# Substitutions in a nanobody against Pal

The target is the peptidoglycan-associated lipoprotein Pal from Verrucomicrobiota.

Target sequence: MKVGPGEGPAAVPLAERSKRENMREDREAFKANTVYFDFDSAVVKKSEHSKIDKVASALKAQPTACVEIEGHCDERGTEEYNRALGERRALAVRDYLIQSGLAGDRIFTISYGEDKPAVPGHNEAAWAKNRRAEFILLLPK

Starting nanobody, numbered sequentially rather than by an antibody scheme: EVQLVESGGGLVQTGDSLRLSCAASGSISSDDPYAWFRQAPGKQRELVARVLYTGFTKYADFAKVRFTISRDTAKQTVYLQMSSLRPEDTAVYYCAVKKRGQYYWGQGTQVTVSS

This is the structural model for those sequences.
Amino acid sequence: MKVGPGEGPAAVPLAERSKRENMREDREAFKANTVYFDFDSAVVKKSEHSKIDKVASALKAQPTACVEIEGHCDERGTEEYNRALGERRALAVRDYLIQSGLAGDRIFTISYGEDKPAVPGHNEAAWAKNRRAEFILLLPK
Amino acid sequence: EVQLVESGGGLVQTGDSLRLSCAASGSISSDDPYAWFRQAPGKQRELVARVLYTGFTKYADFAKVRFTISRDTAKQTVYLQMSSLRPEDTAVYYCAVKKRGQYYWGQGTQVTVSS
């Protein structure tokens, strides 16, 4: 018998994955809008709101575009904990975009946990730059 | 498709050194992490070491003095240098790559350390 809900939820419906996988990525378009987080937090701070507002405005101006939000963590903690934290960070930013008027089906999320640091290092300067959510602009091919 | 092929395992004596190699191919991004795991008979598979594309490494406590993980990005190859081997290091060693939060495994290579 296959394991039930305790092993993990079913993946995102196939149609949504096909849509995301068929789009072109532009990692530079929103690079300046990267959202940073405090240690062990998925709270989108007020000081970060204007960055997300700019992303929302750009997406409203391009109705066929979508966005992927990548959640990231610094190295501290377990891989499993940081995957979950990265997911919460990406979802928090997604929720902000939805409240700003973006359709949810235009927003994809993924968590990389601690696996893809922006800056290597075992210090607060590196950790602060790694606690982040990045925006990837997705365009029709 | 990800393919991982381990090599370098074998029978060695206590105190010997051994270098494991793993050739990776297929749909692997240059920034995907690599790792070595091991599994002794009757035990759970456990992390030995991992390396990120930035060169950042993590080691299990038992490995951080005696083992060194490294990668050759040009060859898509990852290595595990093992020194001062002990009988308790006897295990199947697995190469792994982490794609989108999921580890993909090779078939493993047996390392047996005799006294």

Every structure and every effect on binding described here is computed, not measured.

Trial 1. In the variant with Asp32→Asn and Tyr103→Phe, the binder's predicted hold on the target is weaker. In the starting binder, Asp32 of CDR1 forms a salt bridge with target Lys116, and Tyr103 of CDR3 hydrogen-bonds to target Glu79. The substitutions remove the charge and the hydroxyl, and the variant has no reliable modelled pose. Either loss could be responsible.

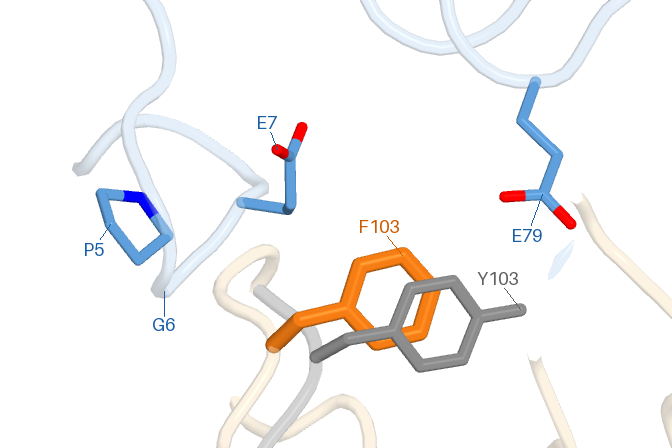
Tyr103→Phe near target Glu7 and Glu79, with the old side chain gray, the new one orange and target residues blue. The close-ups each come from a single predicted structure, whose polar contacts are dashed; only those that persist from model to model count as bonds in the text.

Trial 2. Against the running best, still the starting design, the Pro33→Arg variant loses on predicted affinity. Pro33 in CDR1 rests against target Asp115. Arginine might seem to suit that acid, but no dependable binding geometry emerges. The compact, rigid proline may fit the space better or help shape the loop.

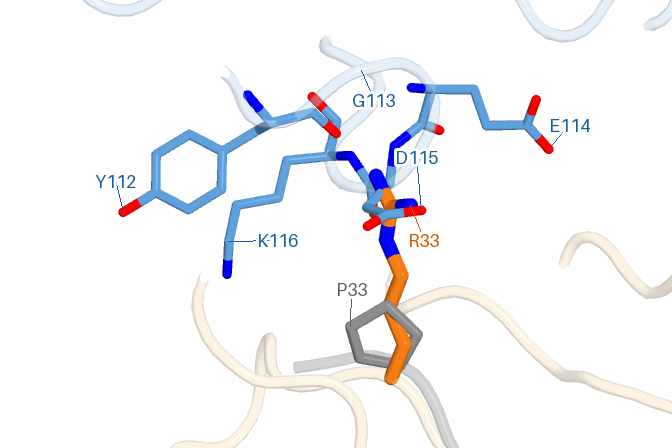
Pro33→Arg laid onto the earlier design's pose, with target Glu114, Asp115 and Lys116.

Trial 3. Against the target, the Lys98→Asn variant is predicted to perform worse than the running best. Lys98 in CDR3 forms salt bridges with target Glu79 and Asp115. The variant's placement is uncertain, but a short, neutral amide probably cannot replace a long cation between these acids.

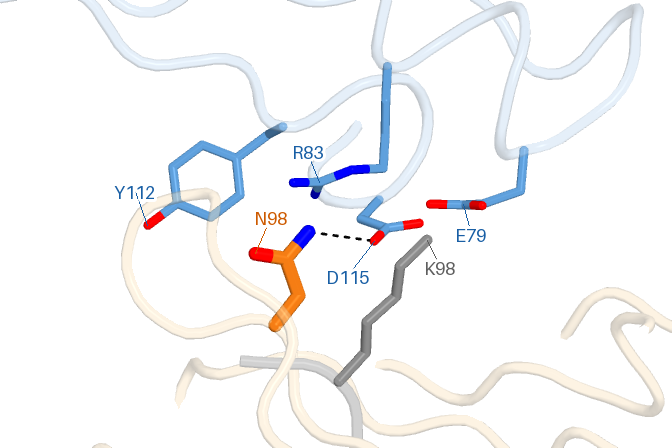
Lys98→Asn with target Glu79, Arg83, Tyr112 and Asp115.

Trial 4. If Lys98→Tyr is made instead, computed binding goes down. Tyrosine offers more reach than asparagine but no charge for target Glu79 and Asp115, and again the complex cannot be modelled with confidence. Size alone apparently does not replace the lysine.

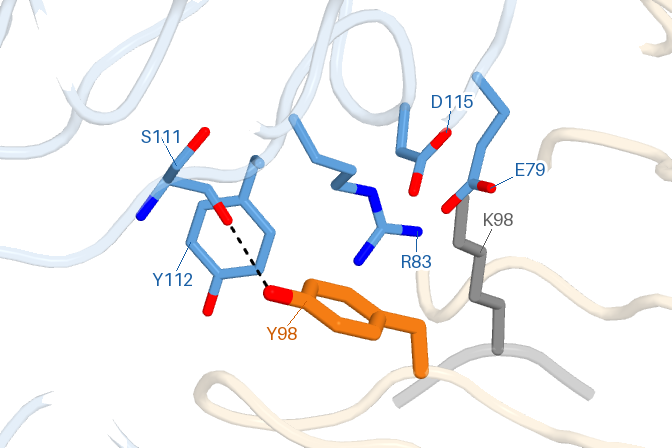
Lys98→Tyr with target Glu79, Arg83, Tyr112 and Asp115.

Trial 5. The variant with Phe56→Tyr and Gly101→Asn is expected to gain affinity. In CDR2, Tyr56 lies against target Glu75 and His122, as phenylalanine does. In CDR3, the glycine's backbone hydrogen bond to target Arg83 gives way to an asparagine that leans on Arg83 and hydrogen-bonds to the backbone of target Ser111. This trial cannot divide the credit, and both substitutions enter the running best.

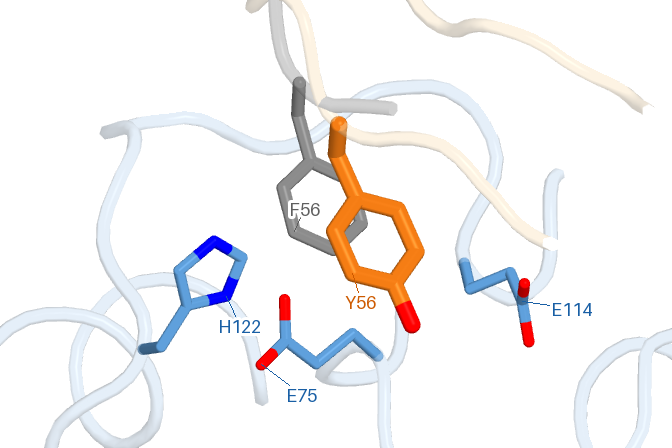
Phe56→Tyr with target Glu75, Glu114 and His122.

Trial 6. With Arg100→Leu, predicted affinity stays about where it was. Arg100 in CDR3 contacts target Ile110 and hydrogen-bonds to Tyr112, but sits near the target's like-charged Arg20. Leucine only grazes Ile110, and the binder shifts, gaining a hydrogen bond from Tyr56 to target Glu75 among other changes. Relief of repulsion and the new contacts may offset the losses. The running best keeps Arg100.

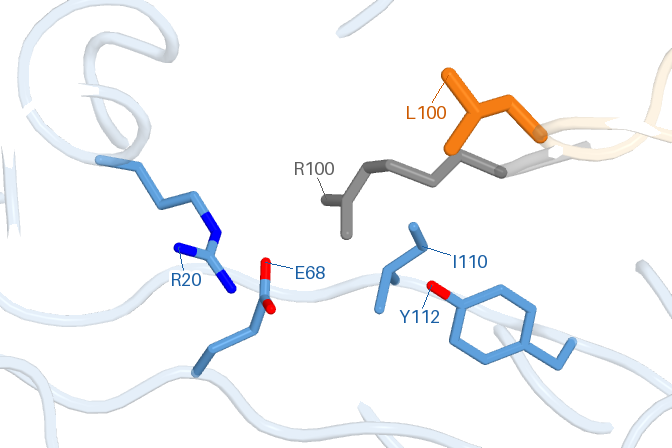
Arg100→Leu with target Arg20, Glu68, Ile110 and Tyr112.

Trial 7. In the Lys58→Arg variant, the binder's modelled hold is stronger. Both residues at this CDR2 position hydrogen-bond to the target backbone at Glu75 and Gly77 and pair with Glu114. Arginine also lies against target Glu79, suggesting that its broad guanidinium group fills this acidic site better. The gain comes even though binder Lys98 loses its salt bridge, and Tyr103 its hydrogen bond, to Glu79. Arg58 is carried forward.

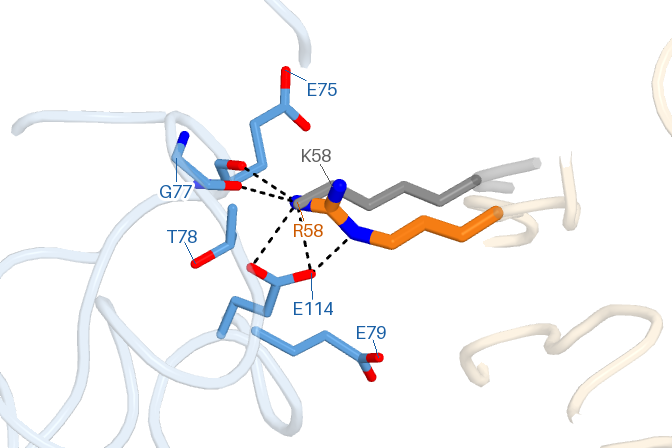
Lys58→Arg with target Glu75, Gly77, Glu79 and Glu114.

Trial 8. Against the running best, the Asn101→Gly reversion loses on computed affinity. The hydrogen bond to the target's Ser111 backbone disappears, leaving glycine in faint contact with Ser111 and Tyr112. The binder moves and regains the Lys98 and Tyr103 links to target Glu79, apparently without enough benefit to compensate. This isolates a contribution from Asn101, which stays.

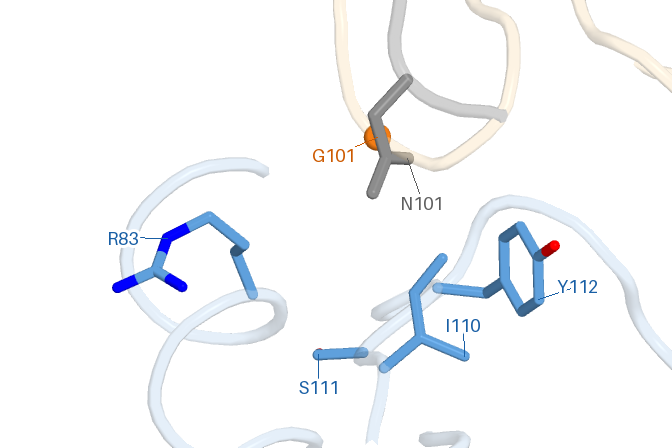
Asn101→Gly with target Arg83, Ser111 and Tyr112.

Trial 9. Against the target, the Asn101→His variant is predicted to perform far worse than the running best. Histidine keeps the bond to target Ser111 and rests on Arg83, so its own contacts do not explain the drop. The bulkier ring may drive the accompanying change of pose, in which binder Arg58 loses its packing against target Glu79 and binder Arg100 loses a salt bridge it now makes with target Glu68.

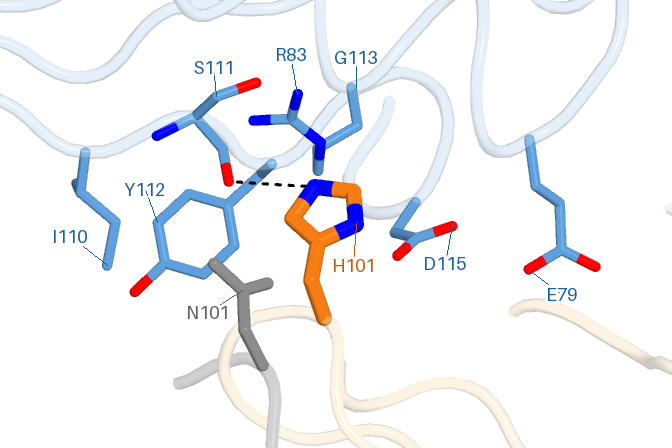
Asn101→His with target Glu79, Arg83, Ser111 and Tyr112.

Trial 10. If Tyr53→Leu and Lys98→Gln are made together, predicted binding goes down sharply. Tyr53 in CDR2 sits against target Pro117 and hydrogen-bonds to its backbone, while Lys98 pairs with target Asp115. Leucine lacks a polar side chain, glutamine lacks the charge, and no trustworthy pose results. The loss fits the earlier Lys98 trials, but the share due to Leu53 is unknown.

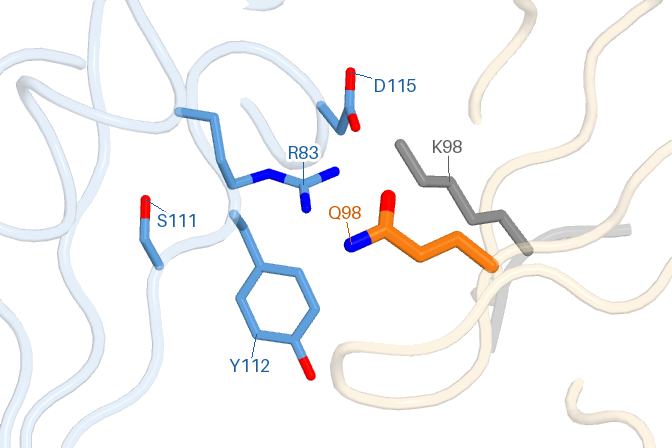
Lys98→Gln with target Arg83, Ser111, Tyr112 and Asp115.

Trial 11. The Tyr53→Trp variant is expected to gain a great deal of affinity. Tryptophan keeps the hydrogen bond to the target's Pro117 backbone and extends the packing from Pro117 to Val119 and Pro120. Its larger ring system probably covers this nonpolar stretch of loop more fully while still offering a donor. Binder Asn101 also gains a hydrogen bond to target Arg83. Trp53 joins the running best.

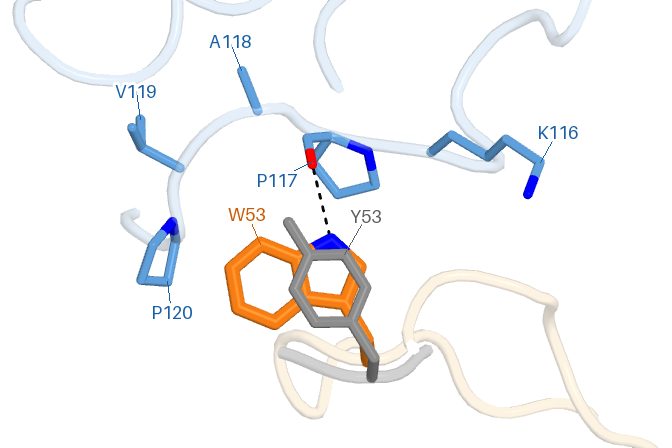
Tyr53→Trp with target Pro117, Val119 and Pro120.

Trial 12. With Gln102→Glu, modelled affinity is essentially unchanged. Gln102 in CDR3 has no consistent partner on the target, and glutamate merely brushes target Lys2. A charge this peripheral probably adds little, and the substitution is not kept.

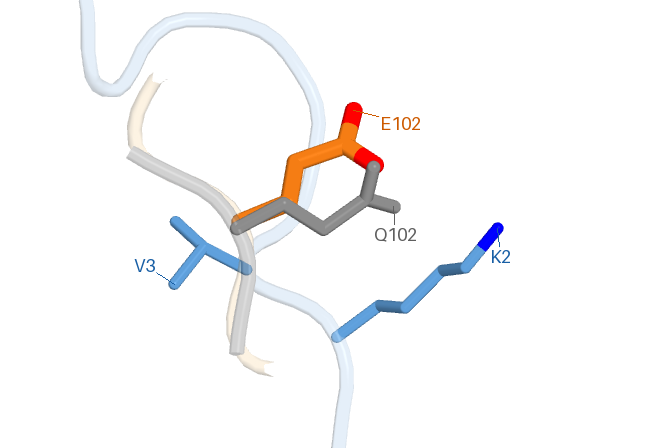
Gln102→Glu with target Lys2 and Val3.

Trial 13. In the Arg100→Gln variant, the binder's predicted hold is much weaker. Glutamine escapes target Arg20 but gives up the salt bridge to Glu68 and the packing against Ile110, and only skims Tyr112. Binder Arg50 and Arg58 also lose some packing. The tolerance of leucine in trial 6 may reflect the different background, in which Arg100 has no Glu68 bridge to lose.

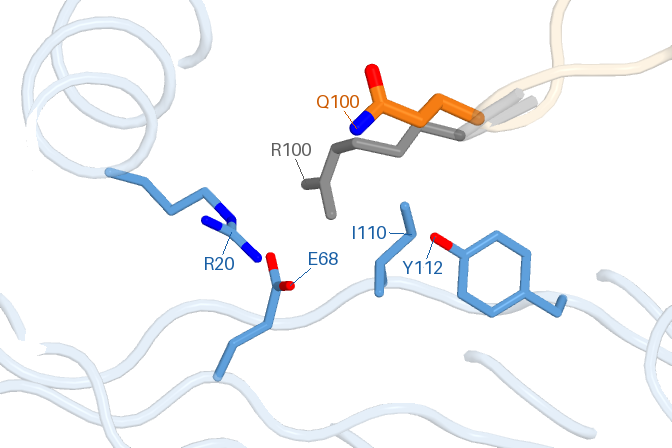
Arg100→Gln with target Arg20, Glu68, Ile110 and Tyr112.

Trial 14. Against the running best, the Arg58→Phe variant loses heavily on predicted affinity. Arginine engages the target's Glu75 and Gly77 backbone as well as Glu79 and Glu114, whereas phenylalanine makes no lasting contact. A ring with neither charge nor hydrogen-bond donors appears poorly matched to this oxygen-rich site.

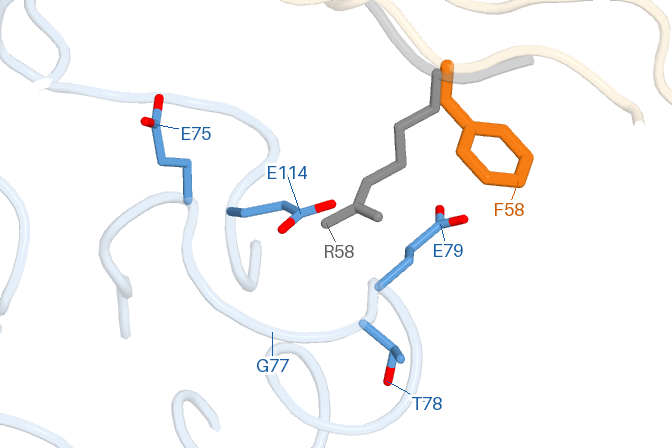
Arg58→Phe with target Glu75, Gly77, Glu79 and Glu114.

Trial 15. Against the target, the double reversion Arg58→Lys and Asn101→Gly is computed to perform far worse than the running best. Lysine keeps the backbone bonds and the salt bridge but no longer lies against target Glu79. Glycine loses the hydrogen bonds to target Arg83 and Ser111, and the binder repositions. Trials 7 and 8 suggest that both reversions contribute.

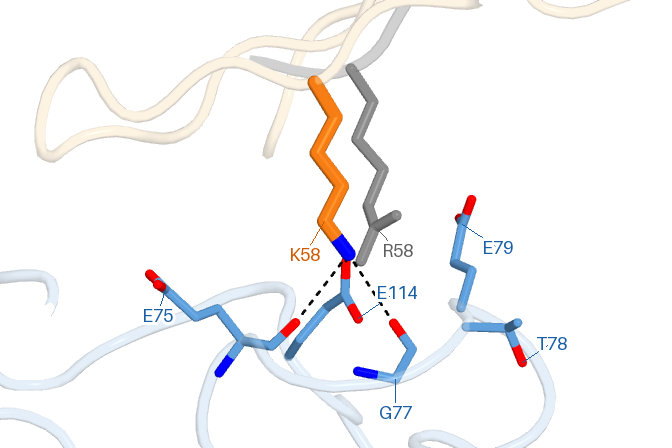
Arg58→Lys with target Glu75, Gly77, Glu79 and Glu114.

Trial 16. If Arg50→Lys and Arg100→Leu are made together, predicted binding goes down steeply. In CDR2, Lys50 retains arginine's salt bridges to target Glu79, Glu114 and Asp115, but loses its packing against Glu114. Leu100 gives up the bridge to target Glu68 and only lightly touches Ile110 and Tyr112. The result echoes trial 13, though neither substitution can be assigned the loss alone.

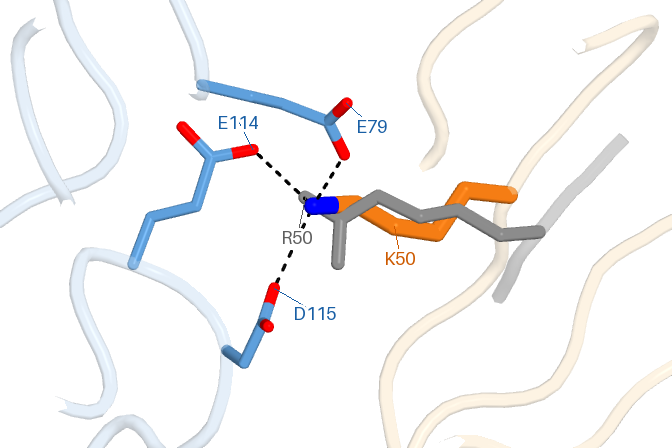
Arg50→Lys with target Glu79, Glu114 and Asp115.

The overall best is the design from trial 11, which carries Tyr53→Trp, Phe56→Tyr, Lys58→Arg and Gly101→Asn. Its interface is modelled with confidence, and it is predicted to bind far better than the start.

Final sequence: EVQLVESGGGLVQTGDSLRLSCAASGSISSDDPYAWFRQAPGKQRELVARVLWTGYTRYADFAKVRFTISRDTAKQTVYLQMSSLRPEDTAVYYCAVKKRNQYYWGQGTQVTVSS

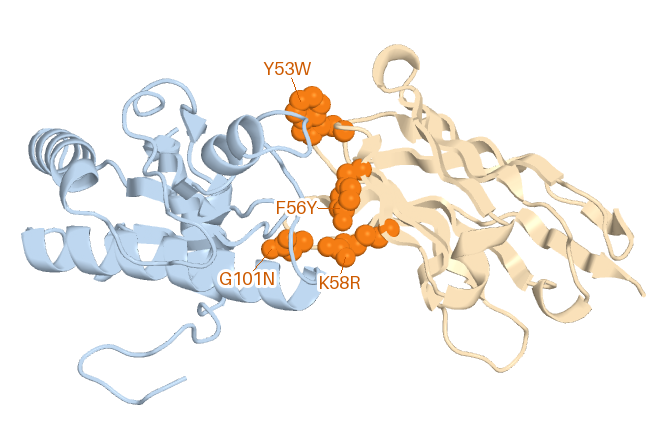
The final complex, with the target pale blue, the binder pale orange and side chains that differ from the start as orange spheres.

The predictions favor positive binder side chains facing the target's acidic patch of Glu79, Glu114 and Asp115. These are Arg50, Lys98 and Arg58, with arginine preferred over lysine at 58. They also favor a large aromatic donor, Trp53, over the target's Pro117 to Pro120 loop, and a small amide, Asn101, beside target Arg83 and Ser111. Binder Arg100 appears valuable once it pairs with target Glu68.

In CDR1, Pro33 sits against target Asp115, while Asp31 and Asp32 pair with target Lys116. The individual contributions of these two aspartates, and of binder Arg50 and Tyr56, remain untested. Binder position 102 accepts either glutamine or glutamate.

The predictions argue against removing the binder's charge at 58 or 98, or at 100 in the final background. They also disfavor arginine at 33 and glycine or histidine at 101.